# Mutating a nanobody against a bacterial CSD domain-containing protein

The target is a bacterial CSD domain-containing protein: MTTGIVRRLVDEHGYGFVSSNAGKDIFFHYSQLQGIKFNSLKEGQSVIYKVGLGEKGFVAKEIKPAQD

The starting nanobody, numbered sequentially like the target: QVQLVESGGGVVQPGRSLRLSCAASGSVSNIILMGWYRQAPGKQRELVASINDMVGVTNYADSVKGRFTISRDNSKNTMYLQMNSLKPEDTAVYYCYADAVSDLLTGNPTLYSYWGQGTQVTVSS

Structure prediction before any mutation:
């Protein structure tokens, strides 16, 4: 599990990017959100996720709100 | 830099089929999503269908679901829209569309959107 920050949201197509510890942003699709709706996400919001492999590179999977 | 060229539009009777093609060229490895939009006279442009290249997920507008099928041929960098059971309300200019990023492998990628010139589809008796 990785903690990151929502960097970019593309509302019309339901995808975005989250930050990682490696200093690069990782693509996610709304189908990987758990416990949060895409329309409720904001840039700068903290999330936790698993890193997976998509067809053209890494993708974020099983994305949840960060807990404190 | 991505260039998109549509083809396959035309005039057909209701209930018939057409297949649209969109050939992509240039920096095609940077494409993360391709899709089709349409715009009828006097209406706003609307999303018809899309394929997300990162995860392989397709999406369809409710008005075309079950009638239209989006597909890709990766060996030709070409996207298709198979349009079956065409109705007069499908009459529009259809545009090929792509989202691409400047770099999938480094920091904060810049997102770019590209459009084709459009192809006319007319469904009338």
């Amino acid at each position: 599990m990785t903690t990151g920050i929502v960097r970019r949201l593309v509302d019309e197509h339901g995808y975005g990017f989250v930050s990682s510890n490696a200093g690069k942003d990782i693509f996610f699709h709304y189908s990987q959100l758990q416990g949060i709706k895409f329309n409720s996400l904001k840039e700068g919001q903290s999330v936790i996720y698993k890193v997976g492999l998509g067809e053209k590179g890494f993708v974020a999977k099983e994305i949840k709100p960060a807990q404190d | 830099q991505v260039q998109l060229v549509e083809s396959g539009g035309g005039v057909v009777q209701p209930g018939r089929s057409l297949r649209l093609s969109c050939a992509a060229s240039g920096s095609v490895s940077n494409i993360i999503l391709m899709g089709w939009y349409r715009q009828a006279p006097g209406k706003q442009r609307e999303l018809v269908a899309s394929i997300n290249d990162m995860v392989g997920v397709t999406n369809y507008a409710d008005s075309v679901k079950g009638r239209f099928t989006i597909s890709r041929d990766n060996s030709k960098n070409t996207m298709y829209l198979q349009m079956n059971s065409l109705k007069p309300e499908d009459t529009a200019v259809y545009y090929c569309y792509a989202d691409a990023v400047s770099d999938l492998l480094t920091g904060n990628p810049t997102l770019y959107s590209y459009w084709g010139q459009g192809t006319q589809v007319t469904v009338s008796s």

All structures and effects below come from a structure prediction model, and real binding may differ.

1. The first mutant changes the nanobody's CDR3 loop, with L to P at position 105 and L to A at position 111. It comes out behind the starting design in the prediction. L105 only grazes target K24, and the proline lies against target G57 instead. L111 rests on target R8, while the shorter alanine hardly reaches R8 or Y15. Either the stiffer backbone or the reduced contact could be responsible. The starting design remains the template, the best design so far, on which the next mutant is built.

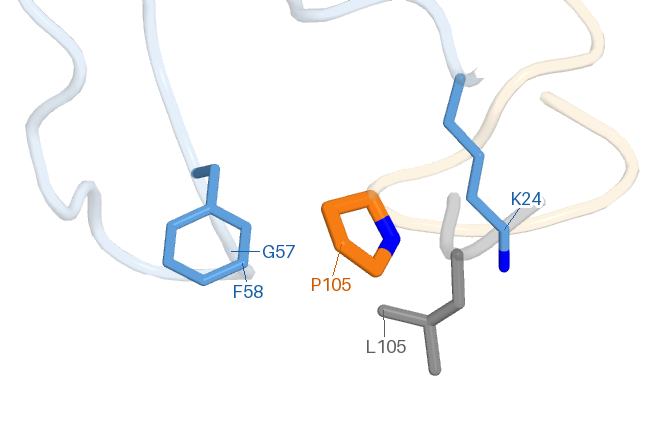
L to P at position 105 near target K24, G57 and F58, with the old side chain gray, the new one orange and target residues blue. These views use one predicted model apiece and draw its polar contacts as dashes; the description keeps to bonds found in a majority of the models.

2. Next come L to D at position 33 in CDR1 and N to T at position 52 in CDR2. The prediction puts this pair behind the template. Before the change, L33 sits against target H13 and Y15, and N52 against target F27. Afterward the model cannot place the nanobody reliably, so there are no new contacts to interpret and no way to divide the blame.

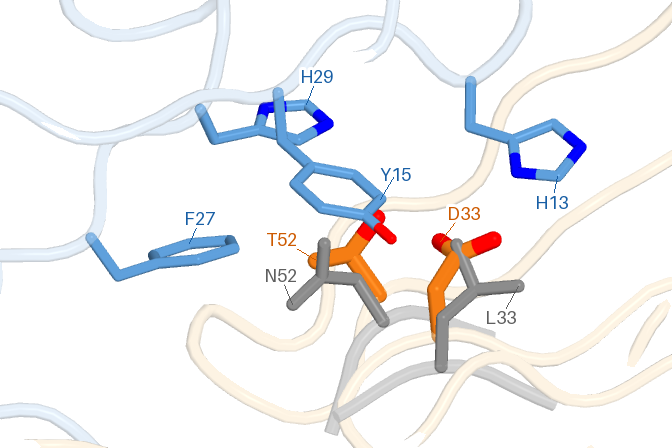
N to T at position 52 and L to D at position 33, with target H13, Y15, F27 and H29.

3. With G to S at position 56 in CDR2, the mutant comes out level with the template. Both residues merely brush target E55. Nanobody V55 gains contact with target F27, and framework R72 is no longer close to the like charge of target K56, but these shifts bring no net benefit. The glycine stays.

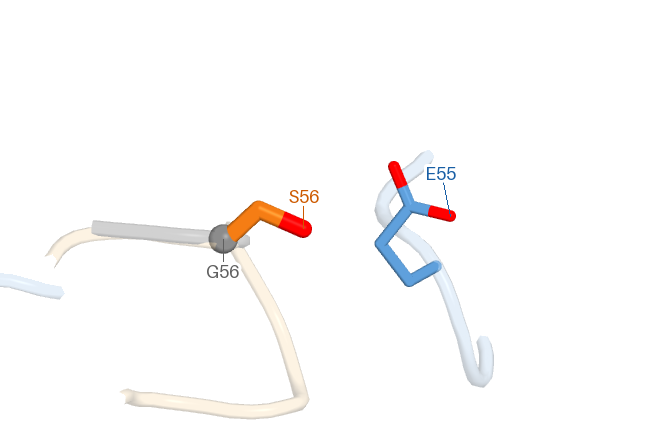
G to S at position 56, beside target E55.

4. This mutant combines N to S at position 52, V to P at position 101, L to F at position 105 and L to I at position 111. It comes out behind. S52 largely lets go of target F27, and P101 loses the faint touch that valine has with target F17. Meanwhile F105 settles against target K24 and G57, and I111 moves from target R8 to Y15 and F17. New hydrogen bonds also reach target H13 and D25. Added contacts evidently do not guarantee a better design, and no single mutation can be blamed.

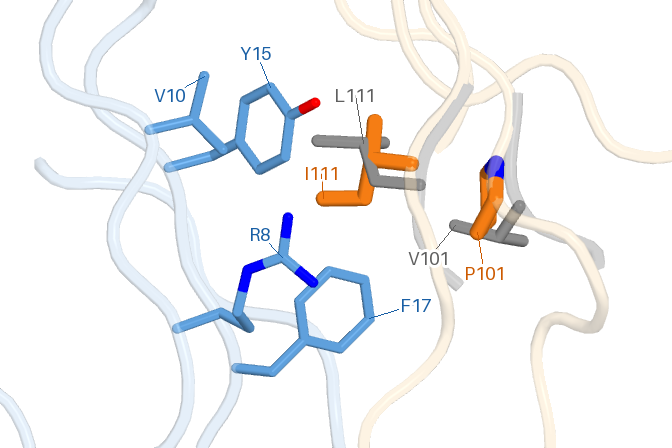
L to I at position 111 and V to P at position 101, with target R8, V10, Y15 and F17.

5. Two CDR3 mutations, L to D at position 105 and P to V at position 109, come out ahead in the prediction. Where leucine only skims target K24, the negative D105 forms a salt bridge with it. V109 keeps proline's contacts with target F17 and D25 and adds backbone hydrogen bonds to R8 and D25. Unlike proline, valine has a backbone NH to donate, which may help the loop settle here. Nanobody T106 and N108 also gain backbone bonds to target D25, and I32 reaches target F17. The pair shares the credit and enters the template.

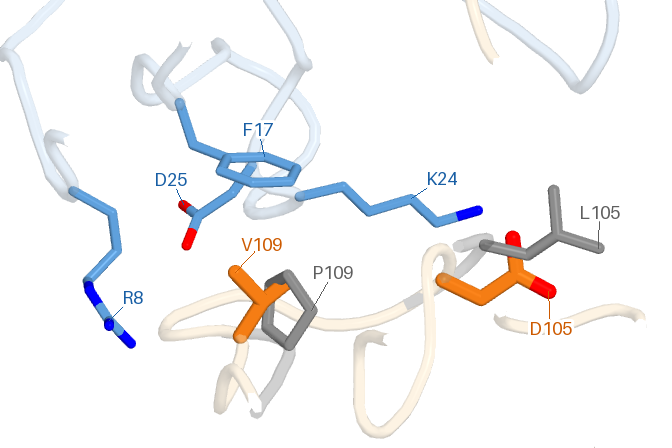
P to V at position 109 and L to D at position 105, with target R8, F17, K24 and D25.

6. After D to R at position 99 in CDR3, the mutant comes out far behind. D99 lies against target Y15 and hydrogen bonds to it, whereas with arginine the model finds no dependable arrangement of the complex. A long, positive side chain probably cannot fill the role of a short acidic one at this spot.

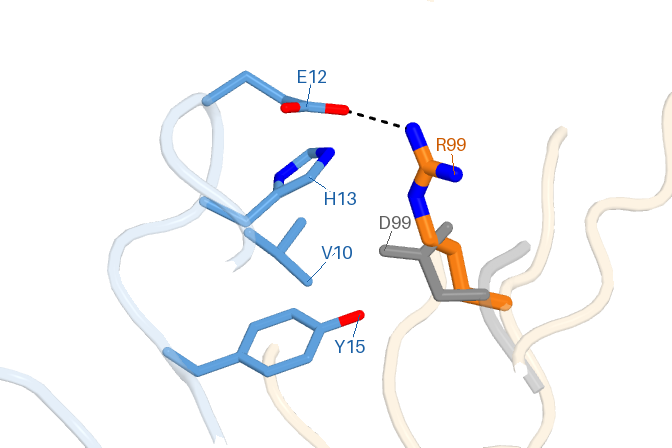
D to R at position 99, with target V10, E12, H13 and Y15.

7. Changing D to L at position 53 in CDR2 puts the mutant ahead. D53 has a salt bridge with target K56, while leucine makes only glancing contact with E55 and K56. Elsewhere, nanobody R72 forms a salt bridge with target E55 and I32 meets target F27, although G107 loses a backbone bond to target G23. Removing a negative charge near E55 may be worth more than the old bridge, since an exposed ion pair often adds little. L53 is carried forward.

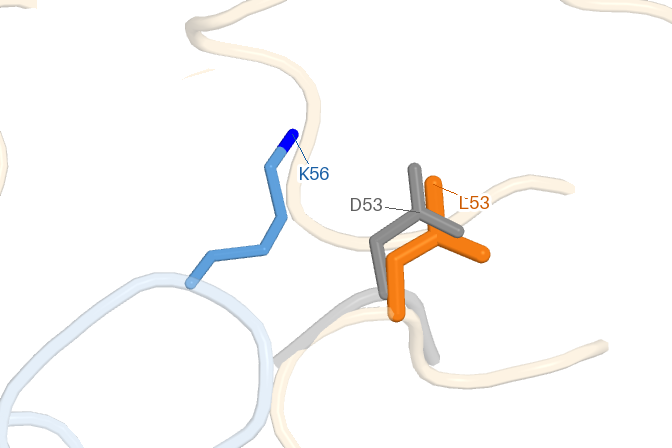
D to L at position 53, beside target K56.

8. T to S at position 106 in CDR3 leaves the prediction about where it was. Both residues hydrogen bond to target D25 backbone to backbone, an interaction that does not involve threonine's extra methyl group. The template keeps T106.

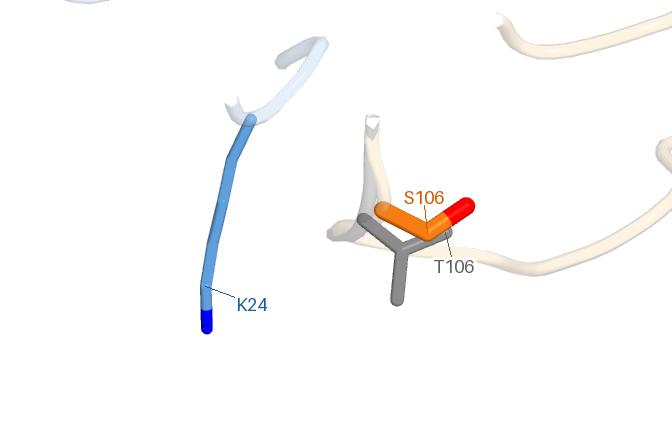
T to S at position 106, near target K24.

9. The mutant with L to F at position 111 comes out behind. In the current template, L111 is in loose contact with target V10, Y15 and F17. Phenylalanine presses against R8 and F17, and nanobody V28 gains a backbone bond to target K56, but V109 loses its backbone bond to target R8. The large ring may be getting its contacts at the expense of the neighboring loop's fit.

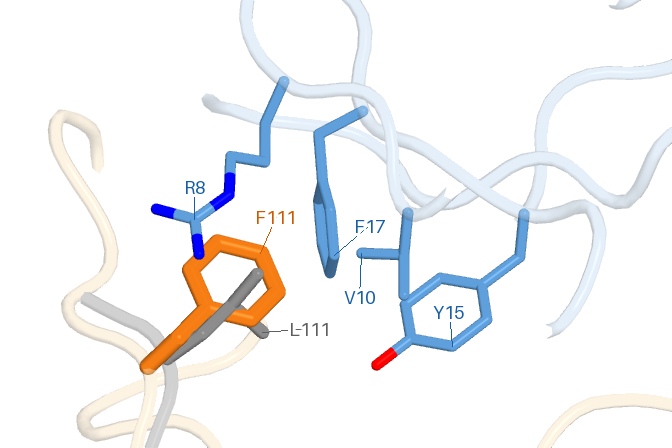
L to F at position 111, with target R8, V10, Y15 and F17.

10. Pairing T to S at position 106 with G to S at position 107 gives a tie with the template. S106 preserves the backbone bond to target D25, and S107, like glycine, stays at the fringe of target G23, K24 and D25. Nanobody I32 loses contact with target F27 at no evident cost. Neither serine is adopted.

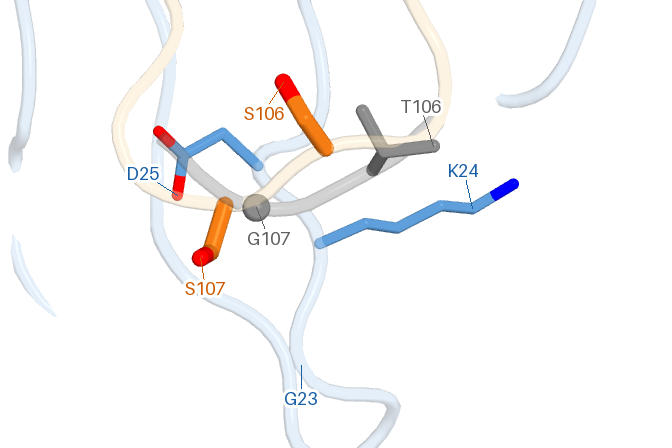
T to S at position 106 and G to S at position 107, with target G23, K24 and D25.

11. For G to K at position 56, the prediction again shows little difference. The nanobody's new lysine reaches target E55, which glycine scarcely contacts, but R72 loses its salt bridge to that same glutamate. One positive partner may simply be displacing another, and the template is unchanged.

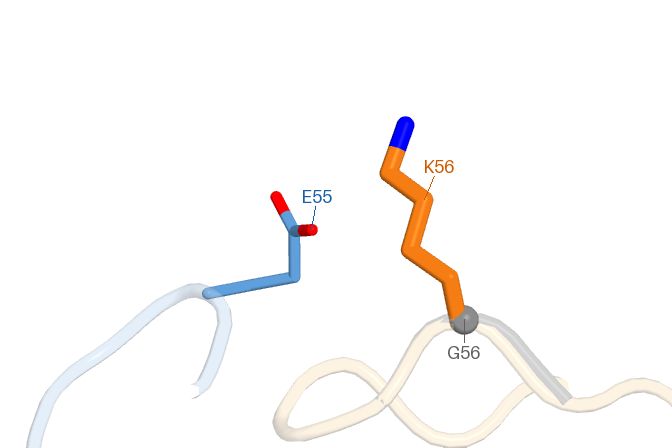
G to K at position 56, beside target E55.

12. T to Q at position 106 comes out neither ahead nor behind. The backbone bond to target D25 disappears, and glutamine only brushes target K24. That bond seems dispensable in this template, perhaps because nanobody N108 and V109 also hold D25. Threonine stays.

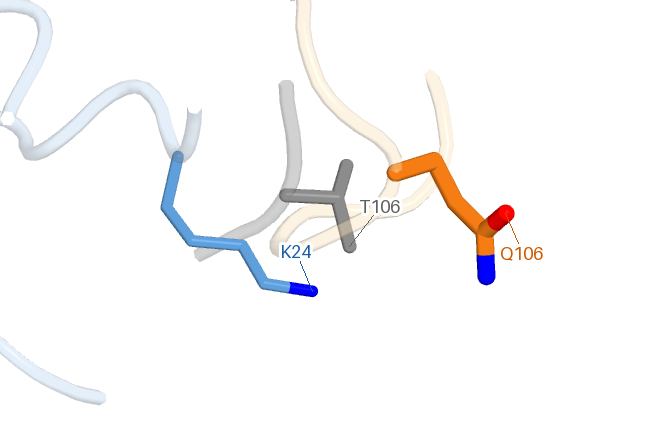
T to Q at position 106, near target K24.

13. A mutant with I to V at position 31 in CDR1 and D to N at position 105 finishes roughly even with the template. Position 31 keeps its backbone bond to target K56, and V28 adds one. By now, D105 is modelled against target F58, hydrogen bonding to its backbone, rather than bridging to K24. Asparagine keeps the contact but loses the bond, so the charge at 105 does not appear essential. Neither mutation is retained.

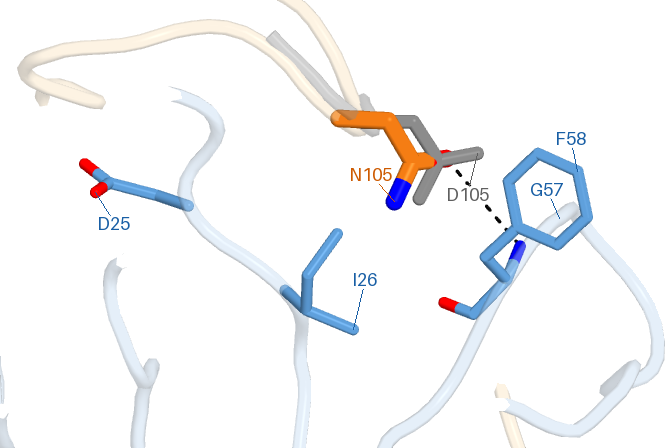
D to N at position 105, with target D25, I26, G57 and F58.

14. I to T at position 31 with N to T at position 52 also comes out level. T31 keeps the backbone bond to target K56 and adds further hydrogen bonding to it. T52 touches target H29 as well as F27, while nanobody I32 slips off F27. The template does not change, but threonine at 52, part of mutant 2, is tolerated in this setting.

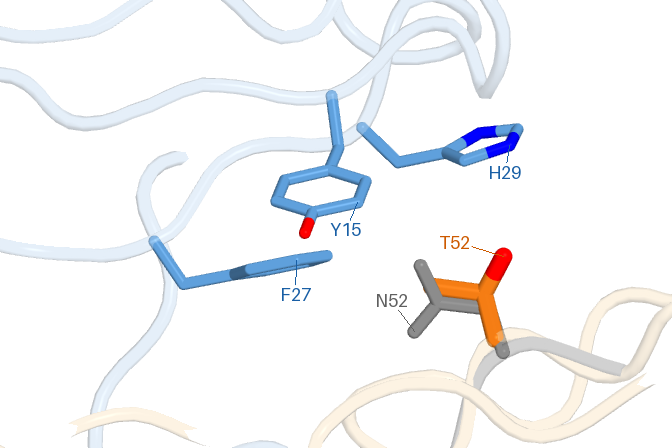
N to T at position 52, with target Y15, F27 and H29.

15. Two CDR1 mutations, V to I at position 28 and L to F at position 33, make no real difference to the prediction. Position 28 stays marginal to target K56, and F33 covers target H13 and Y15 as leucine does. Nanobody D99 gains a hydrogen bond to H13, while framework Y37 and L47 no longer nestle against it. The bigger ring seems only to redistribute contacts, and the pair is left out.

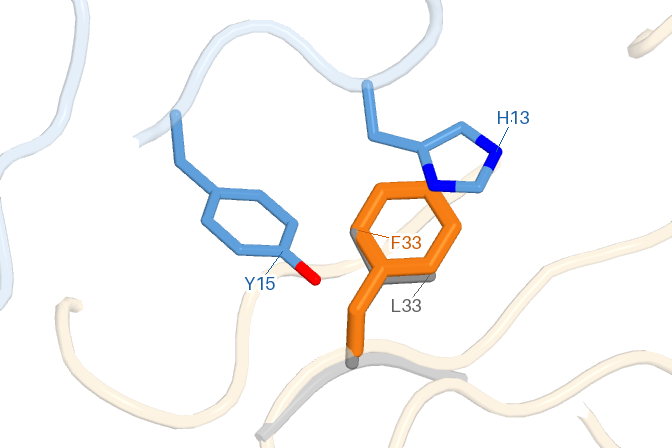
L to F at position 33, with target H13 and Y15.

16. With Y to H at position 97 in CDR3, the mutant runs even with the template. Tyrosine leans on target H13, which the smaller histidine hardly reaches. Nanobody Y37 also loosens its contact with H13, while G107 regains its backbone bond to target G23. Close packing around H13 appears negotiable. Y97 remains.

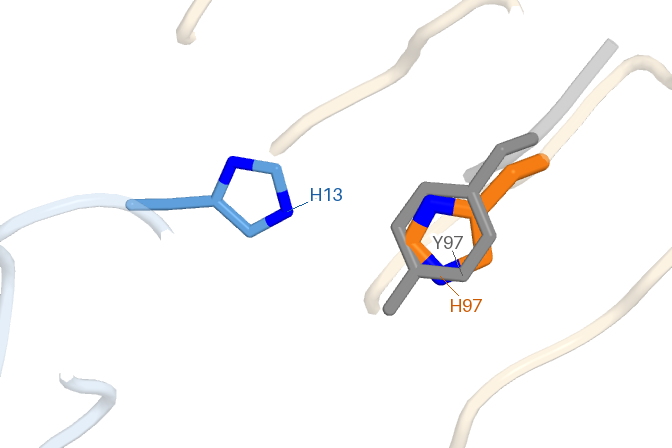
Y to H at position 97, beside target H13.

17. S to N at position 29 in CDR1, together with V to T at position 55 in CDR2, comes out behind. Position 29 keeps its backbone bond to target K56, and position 55 still lies against target H29. Nanobody N52 leaves target F27, while L111 closes in on target F17. A polar hydroxyl may suit the face of H29 less than valine's methyl, but the contacts do not clearly explain the result or single out either mutation.

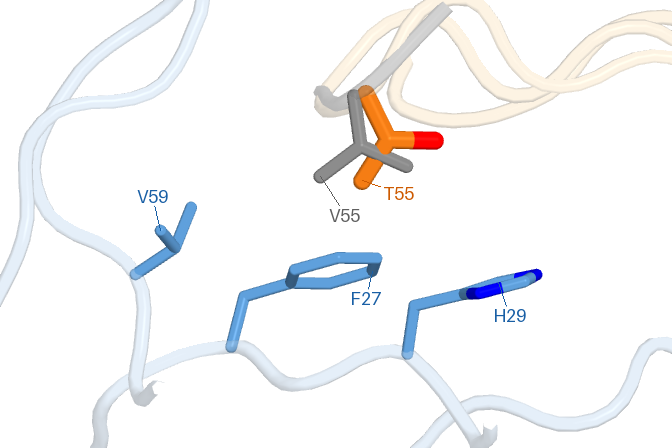
V to T at position 55, with target F27, H29 and V59.

18. This mutant carries L to D at position 33, T to S at position 106, G to R at position 107 and L to G at position 111. The prediction places it ahead. D33 keeps leucine's contact with target Y15 but gives up H13. S106 retains the backbone bond to target D25, R107 lies against target G23 where glycine only grazed it, and G111 has no consistent target contact. Elsewhere, nanobody V28, N52 and M54 gain contacts with target K56, H29 and G57 respectively, while I32 leaves F17 and packing around H13 loosens. The interface may be reseating as a whole. Serine at 106 was neutral alone, and the other mutations are not isolated, so all four enter the template as a set. Aspartate at 33, also in mutant 2, evidently depends on its context.

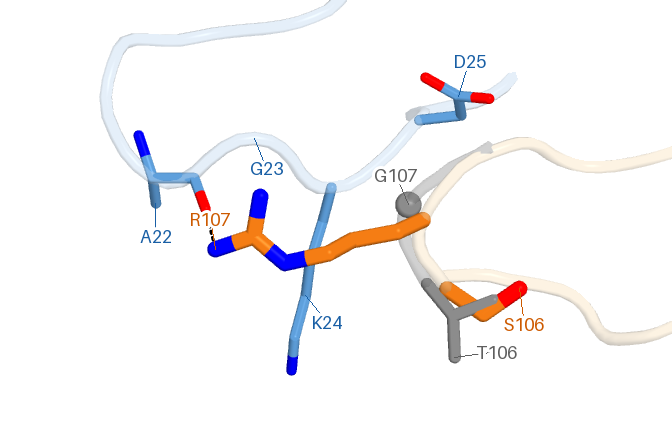
G to R at position 107 and T to S at position 106, with target A22, G23, K24 and D25.

19. Changing S to N at position 106 leaves the mutant behind the template. Asparagine loses the backbone bond to target D25 and only skims K24 and D25. Its neighbor D105 also loses both its contact and its hydrogen bond with target F58. Since glutamine gave up the D25 bond harmlessly in an earlier template, the wider disturbance of the loop is the likelier cause. S106 stays.

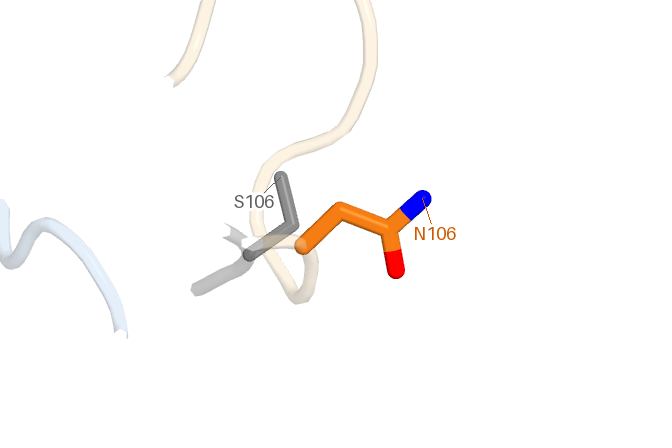
S to N at position 106, with no target residue close enough to be drawn.

The best design is mutant 18, which comes out far ahead of the start in the prediction and has a confidently modelled interface. It carries D33, L53, D105, S106, R107, V109 and G111: QVQLVESGGGVVQPGRSLRLSCAASGSVSNIIDMGWYRQAPGKQRELVASINLMVGVTNYADSVKGRFTISRDNSKNTMYLQMNSLKPEDTAVYYCYADAVSDLDSRNVTGYSYWGQGTQVTVSS

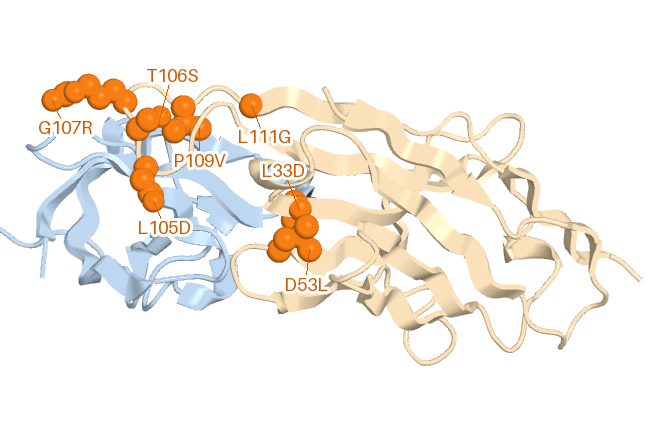
The whole final complex, with the target pale blue, the nanobody pale orange and side chains that differ from the start as orange spheres.

The predictions favor a binder that covers the target's exposed aromatic residues with mostly nonpolar side chains. Nanobody I32 lies on target Y15 and F27, V101 and V109 on F17, M54 on F27 and V59, and V55 and V57 on H29. Polar anchors sit beside these: nanobody Y37 hydrogen bonds to target E12 and H13, and the short, acidic D99 to H13 and Y15.

Backbone hydrogen bonds carry much of the rest. Nanobody positions 28, 29 and 31 hold target K56 this way, and 31 accepts several side chains. Positions 106, 108 and 109 hold target D25. The favored CDR3 has aspartate or asparagine at 105 against target F58, serine or threonine at 106, and valine at 109. At 53, leucine is preferred to aspartate despite the lost salt bridge. D33, R107 and G111 are supported only as part of a combination.

The predictions argue most strongly against arginine at 99, and also against phenylalanine at 111 and asparagine at 106. Extra bulk at 56 offers no predicted gain, and a new contact deserves caution when it disturbs the loop around it.